# Designing a minibinder against a DUF2383 protein

The target is a DUF2383 domain-containing protein from Eubacteriales.

Target sequence: MQSDNEKMLQEIVQNTEMGKNTLDELMGLTHDQKLKDEMMRQKREYRRINQAAHTALDAIGAQARGQSAANRMSVSMGIRTRTMMDKSTRNLATMLAEGSGQGVLDCKRAEKDYPTASPGAKKLCGELEELQSRAESAWREFI

Starting binder: MDEAERLLREGLAFFADLDDDDDEGGERLQARVSRALASGDILDALIFFLELPAARARRRNPSAEFFLQSGVRALRRRRR

Predicted structure:
């Protein structure tokens, strides 16, 4: 019986953790330093929002529940499948742009699904949506 | 091909206890994967396997489904 506020914050934690883990995995696959530099910049942005959501959960006495093991394995399998025969900058950036686009949709869905979340949680959700939108634009410059 | 076989083996080991509850009118996922492996077509086996975690992710983890389907689409393009 979680509140909308807790549900929104947990999704923010899970989605930012997924963004960080995805970037970590892809950094190991490329030798393109400009792409790696952008991956590190985006990872720092995900980390900031992740930490803010953790702090907000702590403040309401809830424990953050990061990505499940099944979710991590599924995402990793998808990434490895997409990239095993094509590790080019174009392919990696295309996948990242598409993933960021999905991230924008996830944020929009969270706002609709959790209408009574606190103003603080809604602010973080909006920050994550904006981050995902900027990330999508940034990745497109590598295509 | 080494990477595809490793990925399939890792996925099967991780999801070993999962049943394909939605396949009542057809054969079980593991039987389909085993048949593709016996034919020597690793990429087909991987495609068939990935359908299980994608189906489980469909309503609960839209991003996980997205990444899995992105992989499946890439494999299918390589087979043409």
């Amino acid at each position: 019986m979680q509140s909308d506020n807790e549900k929104m914050l947990q999704e923010i934690v899970q989605n930012t953790e997924m963004g960080k883990n995805t970037l970590d995995e892809l950094m190991g696959l490329t030798h393109d330093q400009k792409l790696k530099d952008e991956m590190m910049r985006q990872k720092r942005e995900y980390r900031r929002i992740n930490q803010a959501a953790h702090t907000a959960l702590d403040a309401i006495g809830a424990q953050a529940r990061g990505q499940s093991a099944a979710n991590r394995m599924s995402v990793s399998m998808g990434i490895r499948t997409r990239t095993m025969m094509d590790k080019s900058t174009r392919n990696l950036a295309t996948m990242l742009a598409e993933g960021s686009g999905q991230g924008v949709l996830d944020c929009k869905r969270a706002e609709k699904d959790y209408p009574t979340a606190s103003p603080g949680a809604k602010k973080l959700c909006g920050e994550l949506e904006e981050l995902q939108s900027r990330a999508e634009s940034a990745w497109r410059e590598f295509i | 091909m080494d990477e595809a076989e490793r990925l399939l083996r890792e996925g099967l080991a991780f999801f070993a206890d999962l049943d394909d509850d939605d396949d009542e009118g057809g054969e079980r996922l593991q039987a389909r994967v085993s048949r593709a492996l016996a034919s020597g077509d690793i990429l087909d086996a991987l495609i068939f396997f990935l359908e299980l975690p994608a189906a489980r992710a469909r309503r609960r983890n839209p991003s996980a489904e997205f990444f899995l389907q992105s992989g499946v689409r890439a494999l299918r393009r390589r087979r043409r």

All structures and binding changes here are computed predictions, not measurements.

## Step 1: E10N, F49I, A74N, R78K

Binder E10 forms a salt bridge with target R80, while binder F49, A74 and R78 touch target M77, R82 and M85, respectively. Should we expect these replacements to boost binding?

Result: No, expect a steep decline. No reliable bound structure emerges, so the cause is unclear.

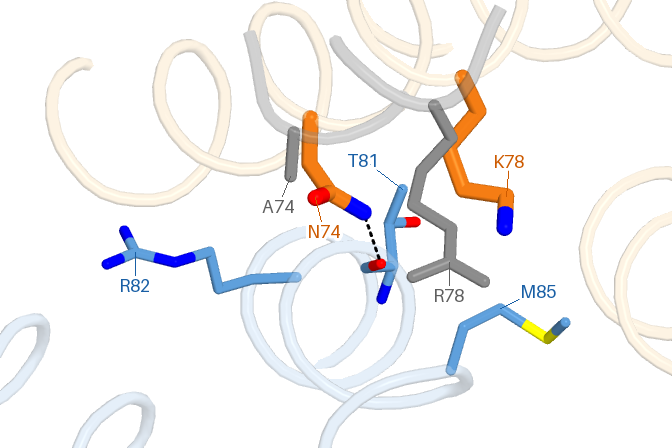
A74N and R78K, with old side chains gray, new ones orange, and target T81, R82 and M85 blue. These views use one predicted model apiece and draw its polar contacts as dashes; the discussion ignores those that don't recur across predictions.

## Step 2: Q30R

Binder Q30, in helix 2, has no lasting target contact. Does Q30R strengthen binding?

Result: Yes, it strengthens predicted binding and is carried forward. The arginine finds no lasting partner on the target either, so contacts do not explain the gain.

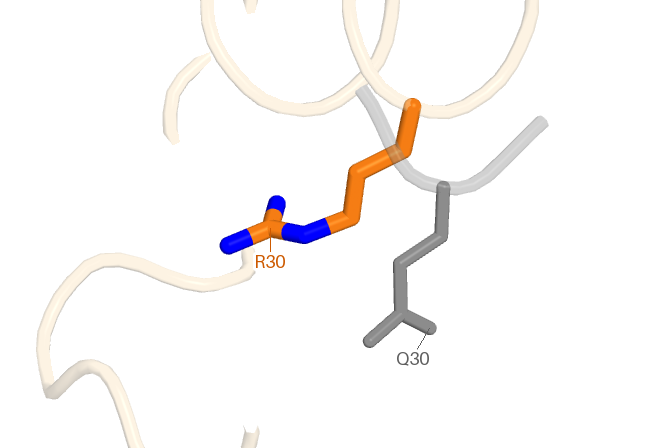
Q30R, with no target residue nearby.

## Step 3: N61S

Binder loop residue N61 hydrogen-bonds to target N71. Would N61S make binding worse or better?

Result: Neither, in the prediction, so N61 stays. Serine keeps the bond, suggesting that either polar side chain serves. Binder F67 also reaches target T22.

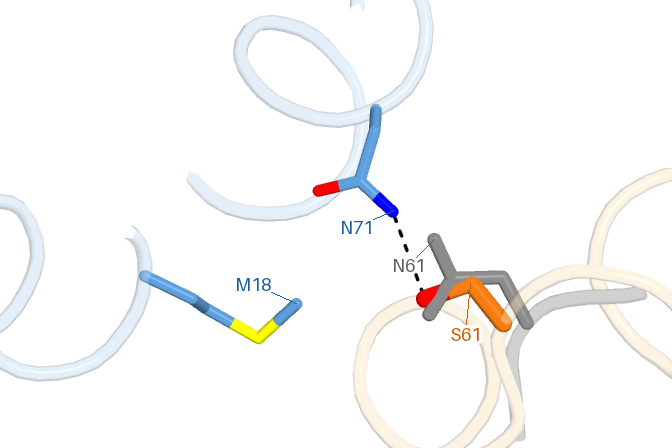
N61S beside target M18 and N71.

## Step 4: L7D, E27A, L46I, A74S

Binder L7, in helix 1, rests against target M77, R80 and T81. Binder E27 has no stable contact, L46 grazes target T81 and M84, and binder A74 meets target R82. Would these replacements disrupt binding?

Result: Yes, severe disruption is predicted, with no dependable bound structure. Placing a charge where leucine packs may be costly, but its effect is not isolated.

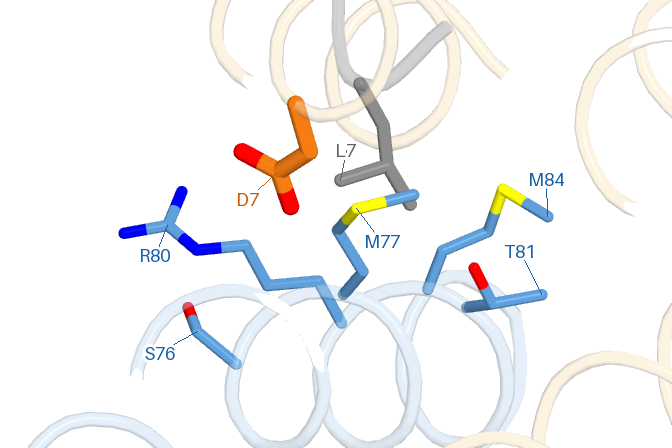
L7D beside target M77, R80 and T81.

## Step 5: L7S, F14Y, P62L, S63G

Binder L7 lies against target M77, R80 and T81, and binder F14 covers target A69, A70 and M73. Binder P62 only skims the target, while binder S63 touches target M18 and hydrogen-bonds to target D106. Should we expect a boost?

Result: No, expect a large decline. The binder cannot be placed reliably. Losing leucine's bulk or the hydroxyl of S63 could contribute.

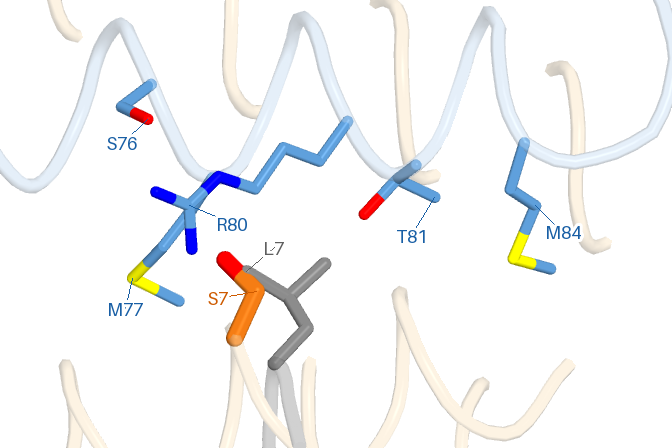
L7S beside target M77, R80 and T81.

## Step 6: L7E, S70T, G71A, V72Y

Binder L7 contacts target M77, R80 and T81. In binder helix 4, S70 hydrogen-bonds to target R82, while G71 and V72 brush target T81. Do these replacements strengthen binding?

Result: No, predicted binding gets far weaker, and the bound arrangement is uncertain. Charge at position 7 and crowding along helix 4 are both possible causes.

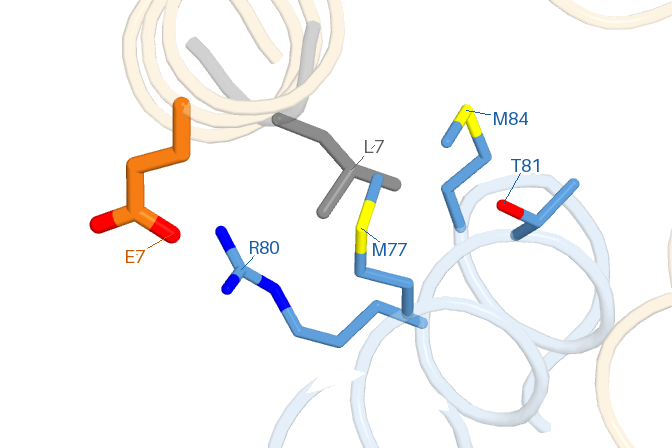
L7E laid onto the earlier design's pose, beside target M77, R80, T81 and M84.

## Step 7: A64V

Binder A64, in helix 4, just reaches target N71, S74 and V75. Would A64V make binding worse or better?

Result: Better, by prediction, so A64V joins Q30R. Valine settles against target N71 and V75, and binder F67 gains target M18 and T22, although binder N61 loses its hydrogen bond. The extra methyl groups probably fill space that alanine leaves empty.

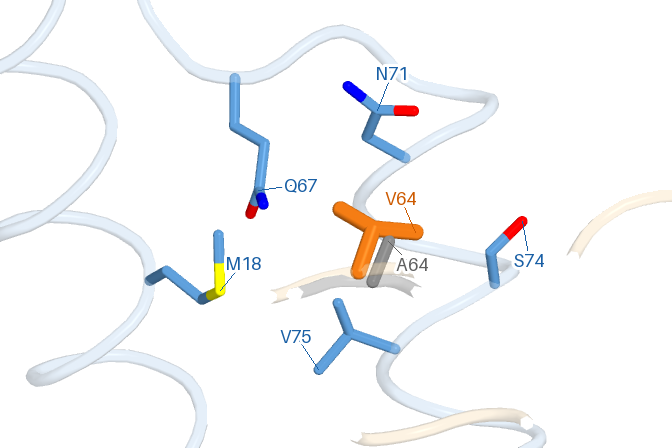
A64V beside target N71, S74 and V75.

## Step 8: L68F

Binder L68, in helix 4, rests on target S74. Would L68F disrupt binding?

Result: Yes, modelled binding is badly disrupted. Phenylalanine still meets target S74, and binder N61 and V64 even gain contacts with target N15 and M18, respectively. Contacts do not explain the loss; perhaps the rigid ring fits poorly against the target helix.

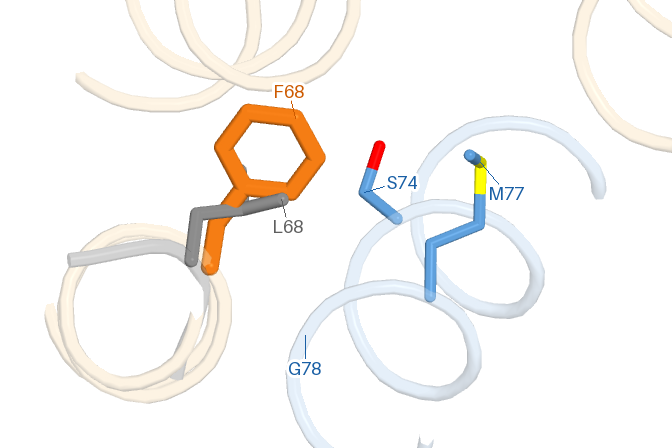
L68F beside target S74, M77 and G78.

## Step 9: R78A

Binder R78, late in helix 4, touches target M85. Should we expect R78A to boost binding?

Result: No, expect essentially no change, so the replacement is not adopted here. Alanine still touches target M85, suggesting that this contact needs neither length nor charge.

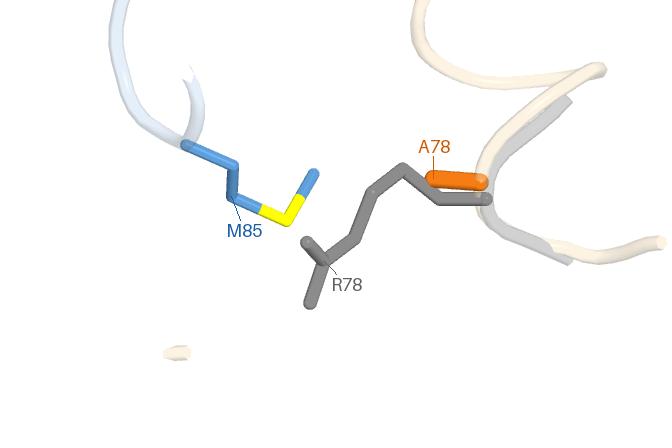
R78A beside target M85.

## Step 10: L7A

Binder L7 spans target M77, R80 and T81. Does L7A strengthen binding?

Result: No, computed binding gets much weaker. Alanine only grazes target M77 and R80. Binder E10 loses its salt bridge, and binder E3 and L50 lose target M84 and M77, respectively. New contacts from binder L8 and F15 do not compensate, so leucine's bulk probably anchors this region.

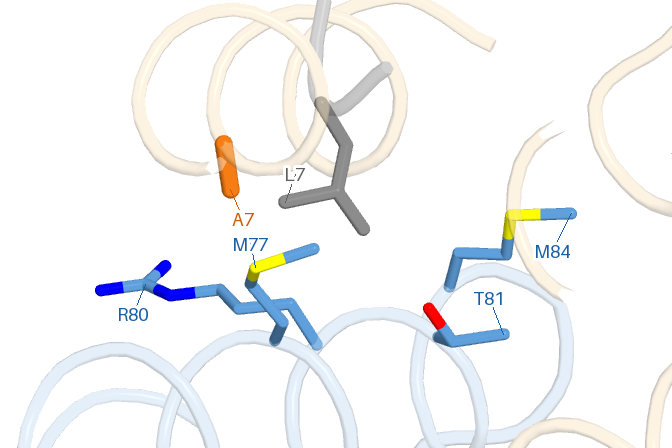
L7A beside target M77, R80, T81 and M84.

## Step 11: L46E, P62A, F67Y, L75Y

Binder L46 and P62 make only glancing contacts. Binder F67 nestles among target M18, T22, V75, I79 and M95, and binder L75 meets target T81. Would these replacements make binding worse or better?

Result: Far worse, in the prediction. Binder Y67 keeps its partners and A62 gains a backbone hydrogen bond to target D106, but binder E46, L50, L68 and Y75 lose or loosen contacts. Polar groups may suit these largely hydrophobic surroundings poorly, though no single replacement can be blamed.

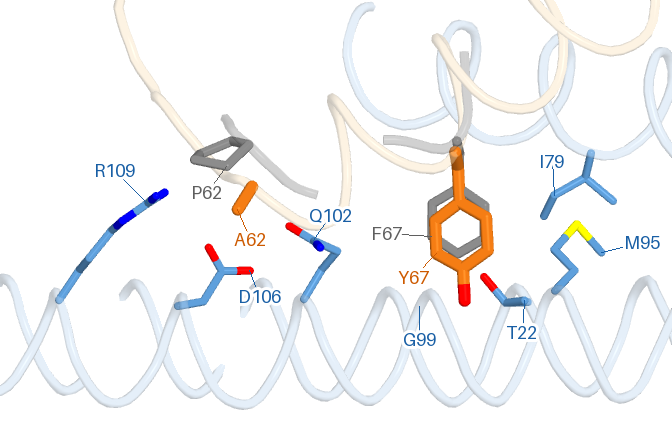
F67Y and P62A with target T22, I79, M95 and D106.

## Step 12: M1Y, A4W, V64H, G71Y

Binder M1 and G71 touch the target lightly. Binder A4 meets target M84, and binder V64 fits against target N71 and V75. Would these replacements disrupt binding?

Result: Yes, expect severe disruption, with no trustworthy bound structure. Every replacement introduces a ring, so crowding is plausible.

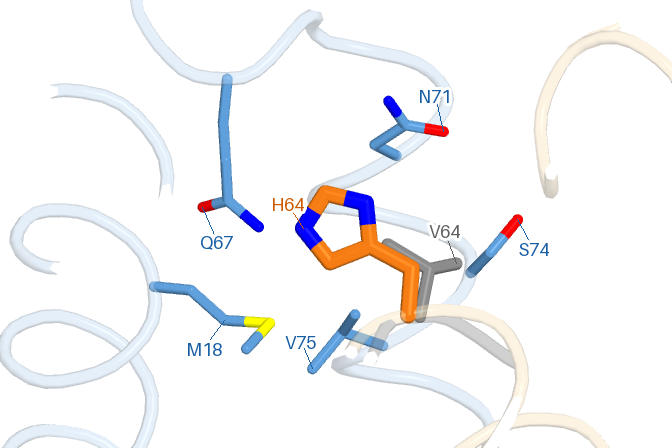
V64H beside target N71, S74 and V75.

## Step 13: L7F

Binder L7 sits against target M77, R80 and T81. Should we expect L7F to boost binding?

Result: No, expect a large decline. The ring keeps target M77 and R80, and binder F15 gains target M77, but binder E3 loses target M84 and binder E10 loses its salt bridge. Shape seems to matter here as well as hydrophobicity.

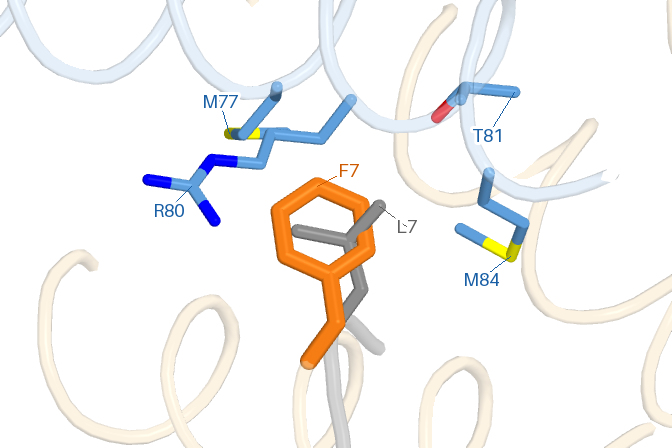
L7F beside target M77, R80, T81 and M84.

## Step 14: L7I, D17G, L18Y, R78A

Binder L7 touches target M77, R80 and T81, and binder R78 touches target M85. Binder loop residues D17 and L18 have no lasting target contacts. Do these replacements strengthen binding?

Result: Yes, they strengthen predicted binding, and all are carried forward. Isoleucine keeps target M77 and R80, alanine keeps target M85, and tyrosine reaches target A70. Binder F15 gains target A70 and M77, and binder E3 forms a salt bridge with target R80. The broader interface may explain the gain, but credit belongs to the set; R78A alone makes little difference.

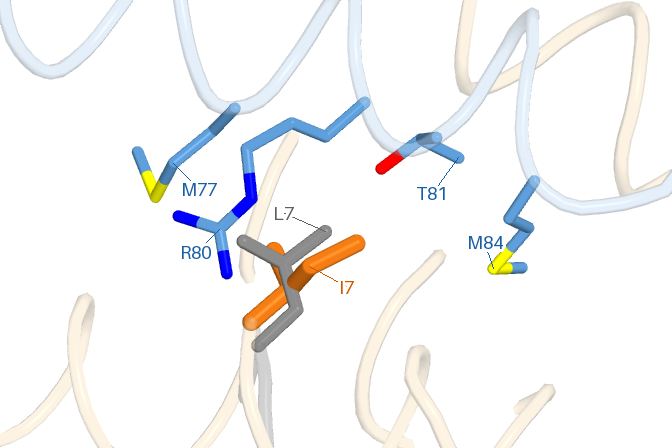
L7I beside target M77, R80, T81 and M84.

## Step 15: F14L, F49L, A74S, A78R

Binder F14 covers target A69, A70 and M73. Binder F49, A74 and A78 meet target M77, R82 and M85, respectively. Would these replacements make binding worse or better?

Result: Worse, as modelled. Binder S74 and R78 keep their contacts, but binder L14 misses target A69, binder L49 disengages, and binder F15 loses target A70 and M73. The leucines probably lack the reach of the rings, though neither is tested alone.

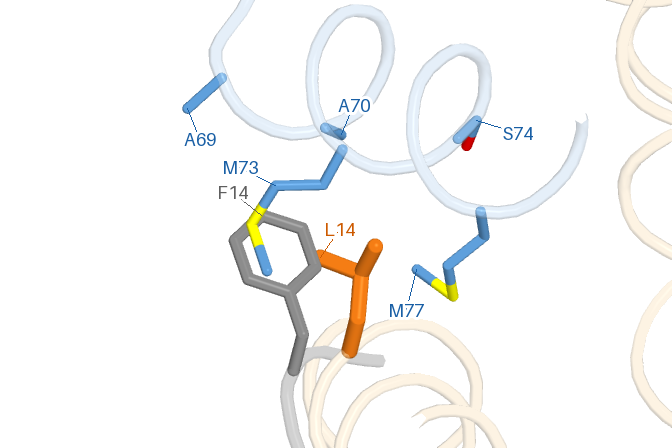
F14L beside target A69, A70 and M73.

## Step 16: L12Q

Binder L12, in helix 1, makes no stable target contact. Would L12Q disrupt binding?

Result: No, predicted binding looks undisturbed, probably because glutamine also stays out of the interface. The best design so far keeps L12.

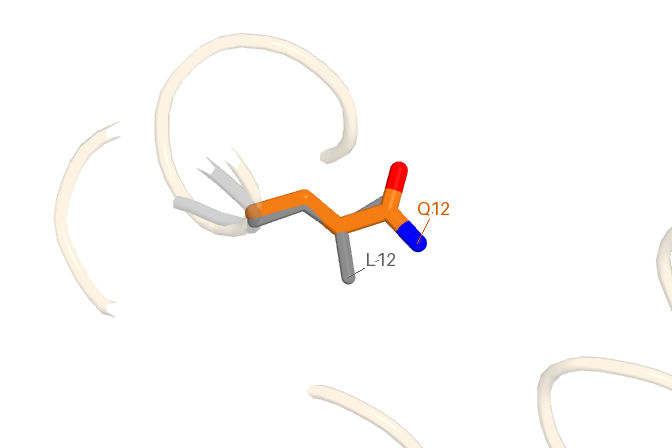
L12Q, with no target residue nearby.

## Step 17: D2S

Binder D2, in the opening loop, has no regular target partner. Should we expect D2S to boost binding?

Result: No, expect about the same binding, likely because serine finds no partner either. D2 stays.

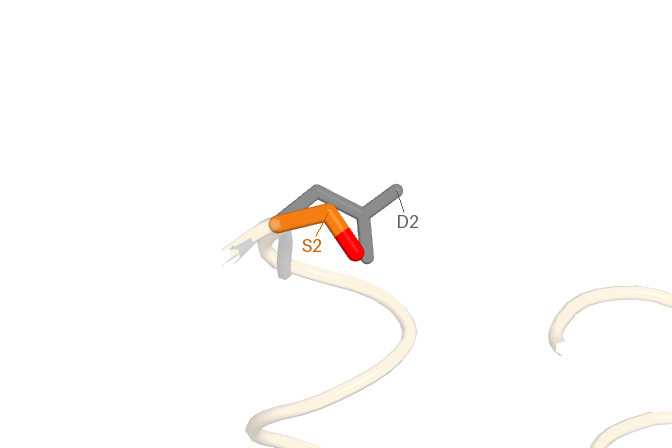
D2S, with no target residue close enough to draw.

## Step 18: R59K

Binder R59, in helix 3, does not consistently touch the target. Does R59K strengthen binding?

Result: No, predicted binding stays about the same, and R59 remains. Lysine keeps the charge and also lacks a lasting contact, which probably explains this.

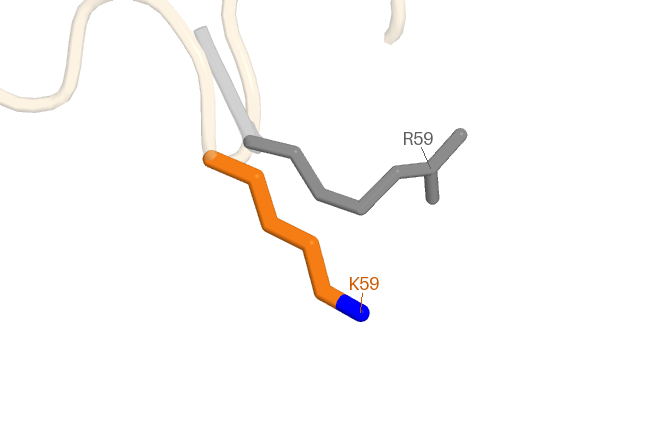
R59K, with no target residue nearby.

## The final design

The best design overall comes from step 14 and carries L7I, D17G, L18Y, Q30R, A64V and R78A. It is predicted to bind far better than the start, with a confidently modelled interface.

Final sequence: MDEAERILREGLAFFAGYDDDDDEGGERLRARVSRALASGDILDALIFFLELPAARARRRNPSVEFFLQSGVRALRRARR

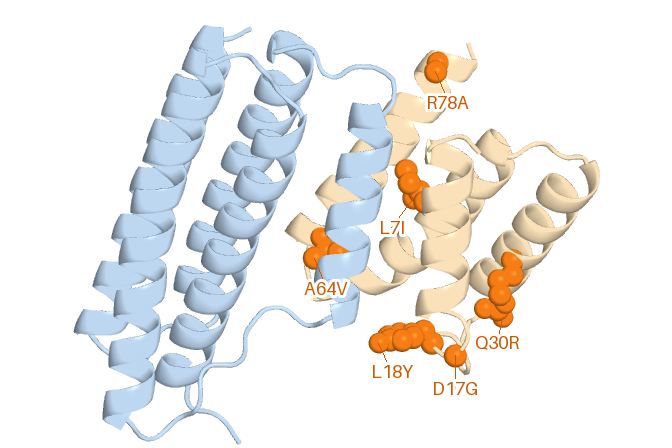
The final complex, with the target pale blue, the binder pale orange, and side chains that differ from the start as orange spheres.

## What this target wants from a binder

The predictions favor closely fitted hydrophobic side chains, mainly on binder helices 1 and 4. Position 7 does best with leucine or isoleucine against target M77 and R80. Valine beats alanine at position 64, beside target N71 and V75, and leucine beats phenylalanine at 68.

With less direct evidence, they favor aromatic rings at binder positions 14, 15, 18 and 49, along target A69 to M77, and binder F67 among target M18, V75, I79 and M95. The best design also has salt bridges from binder E3 and E10 to target R80, and hydrogen bonds from binder S63 and S70 to target D106 and R82, respectively. Binder R30 helps for unexplained reasons, while positions 2, 12, 59, 61 and 78 tolerate the single replacements tried.

The predictions argue against alanine or phenylalanine at binder position 7 and phenylalanine at 68. From combined replacements only, they also discourage polar or charged residues at 7 and bulky rings at snug sites such as 4, 64 and 71.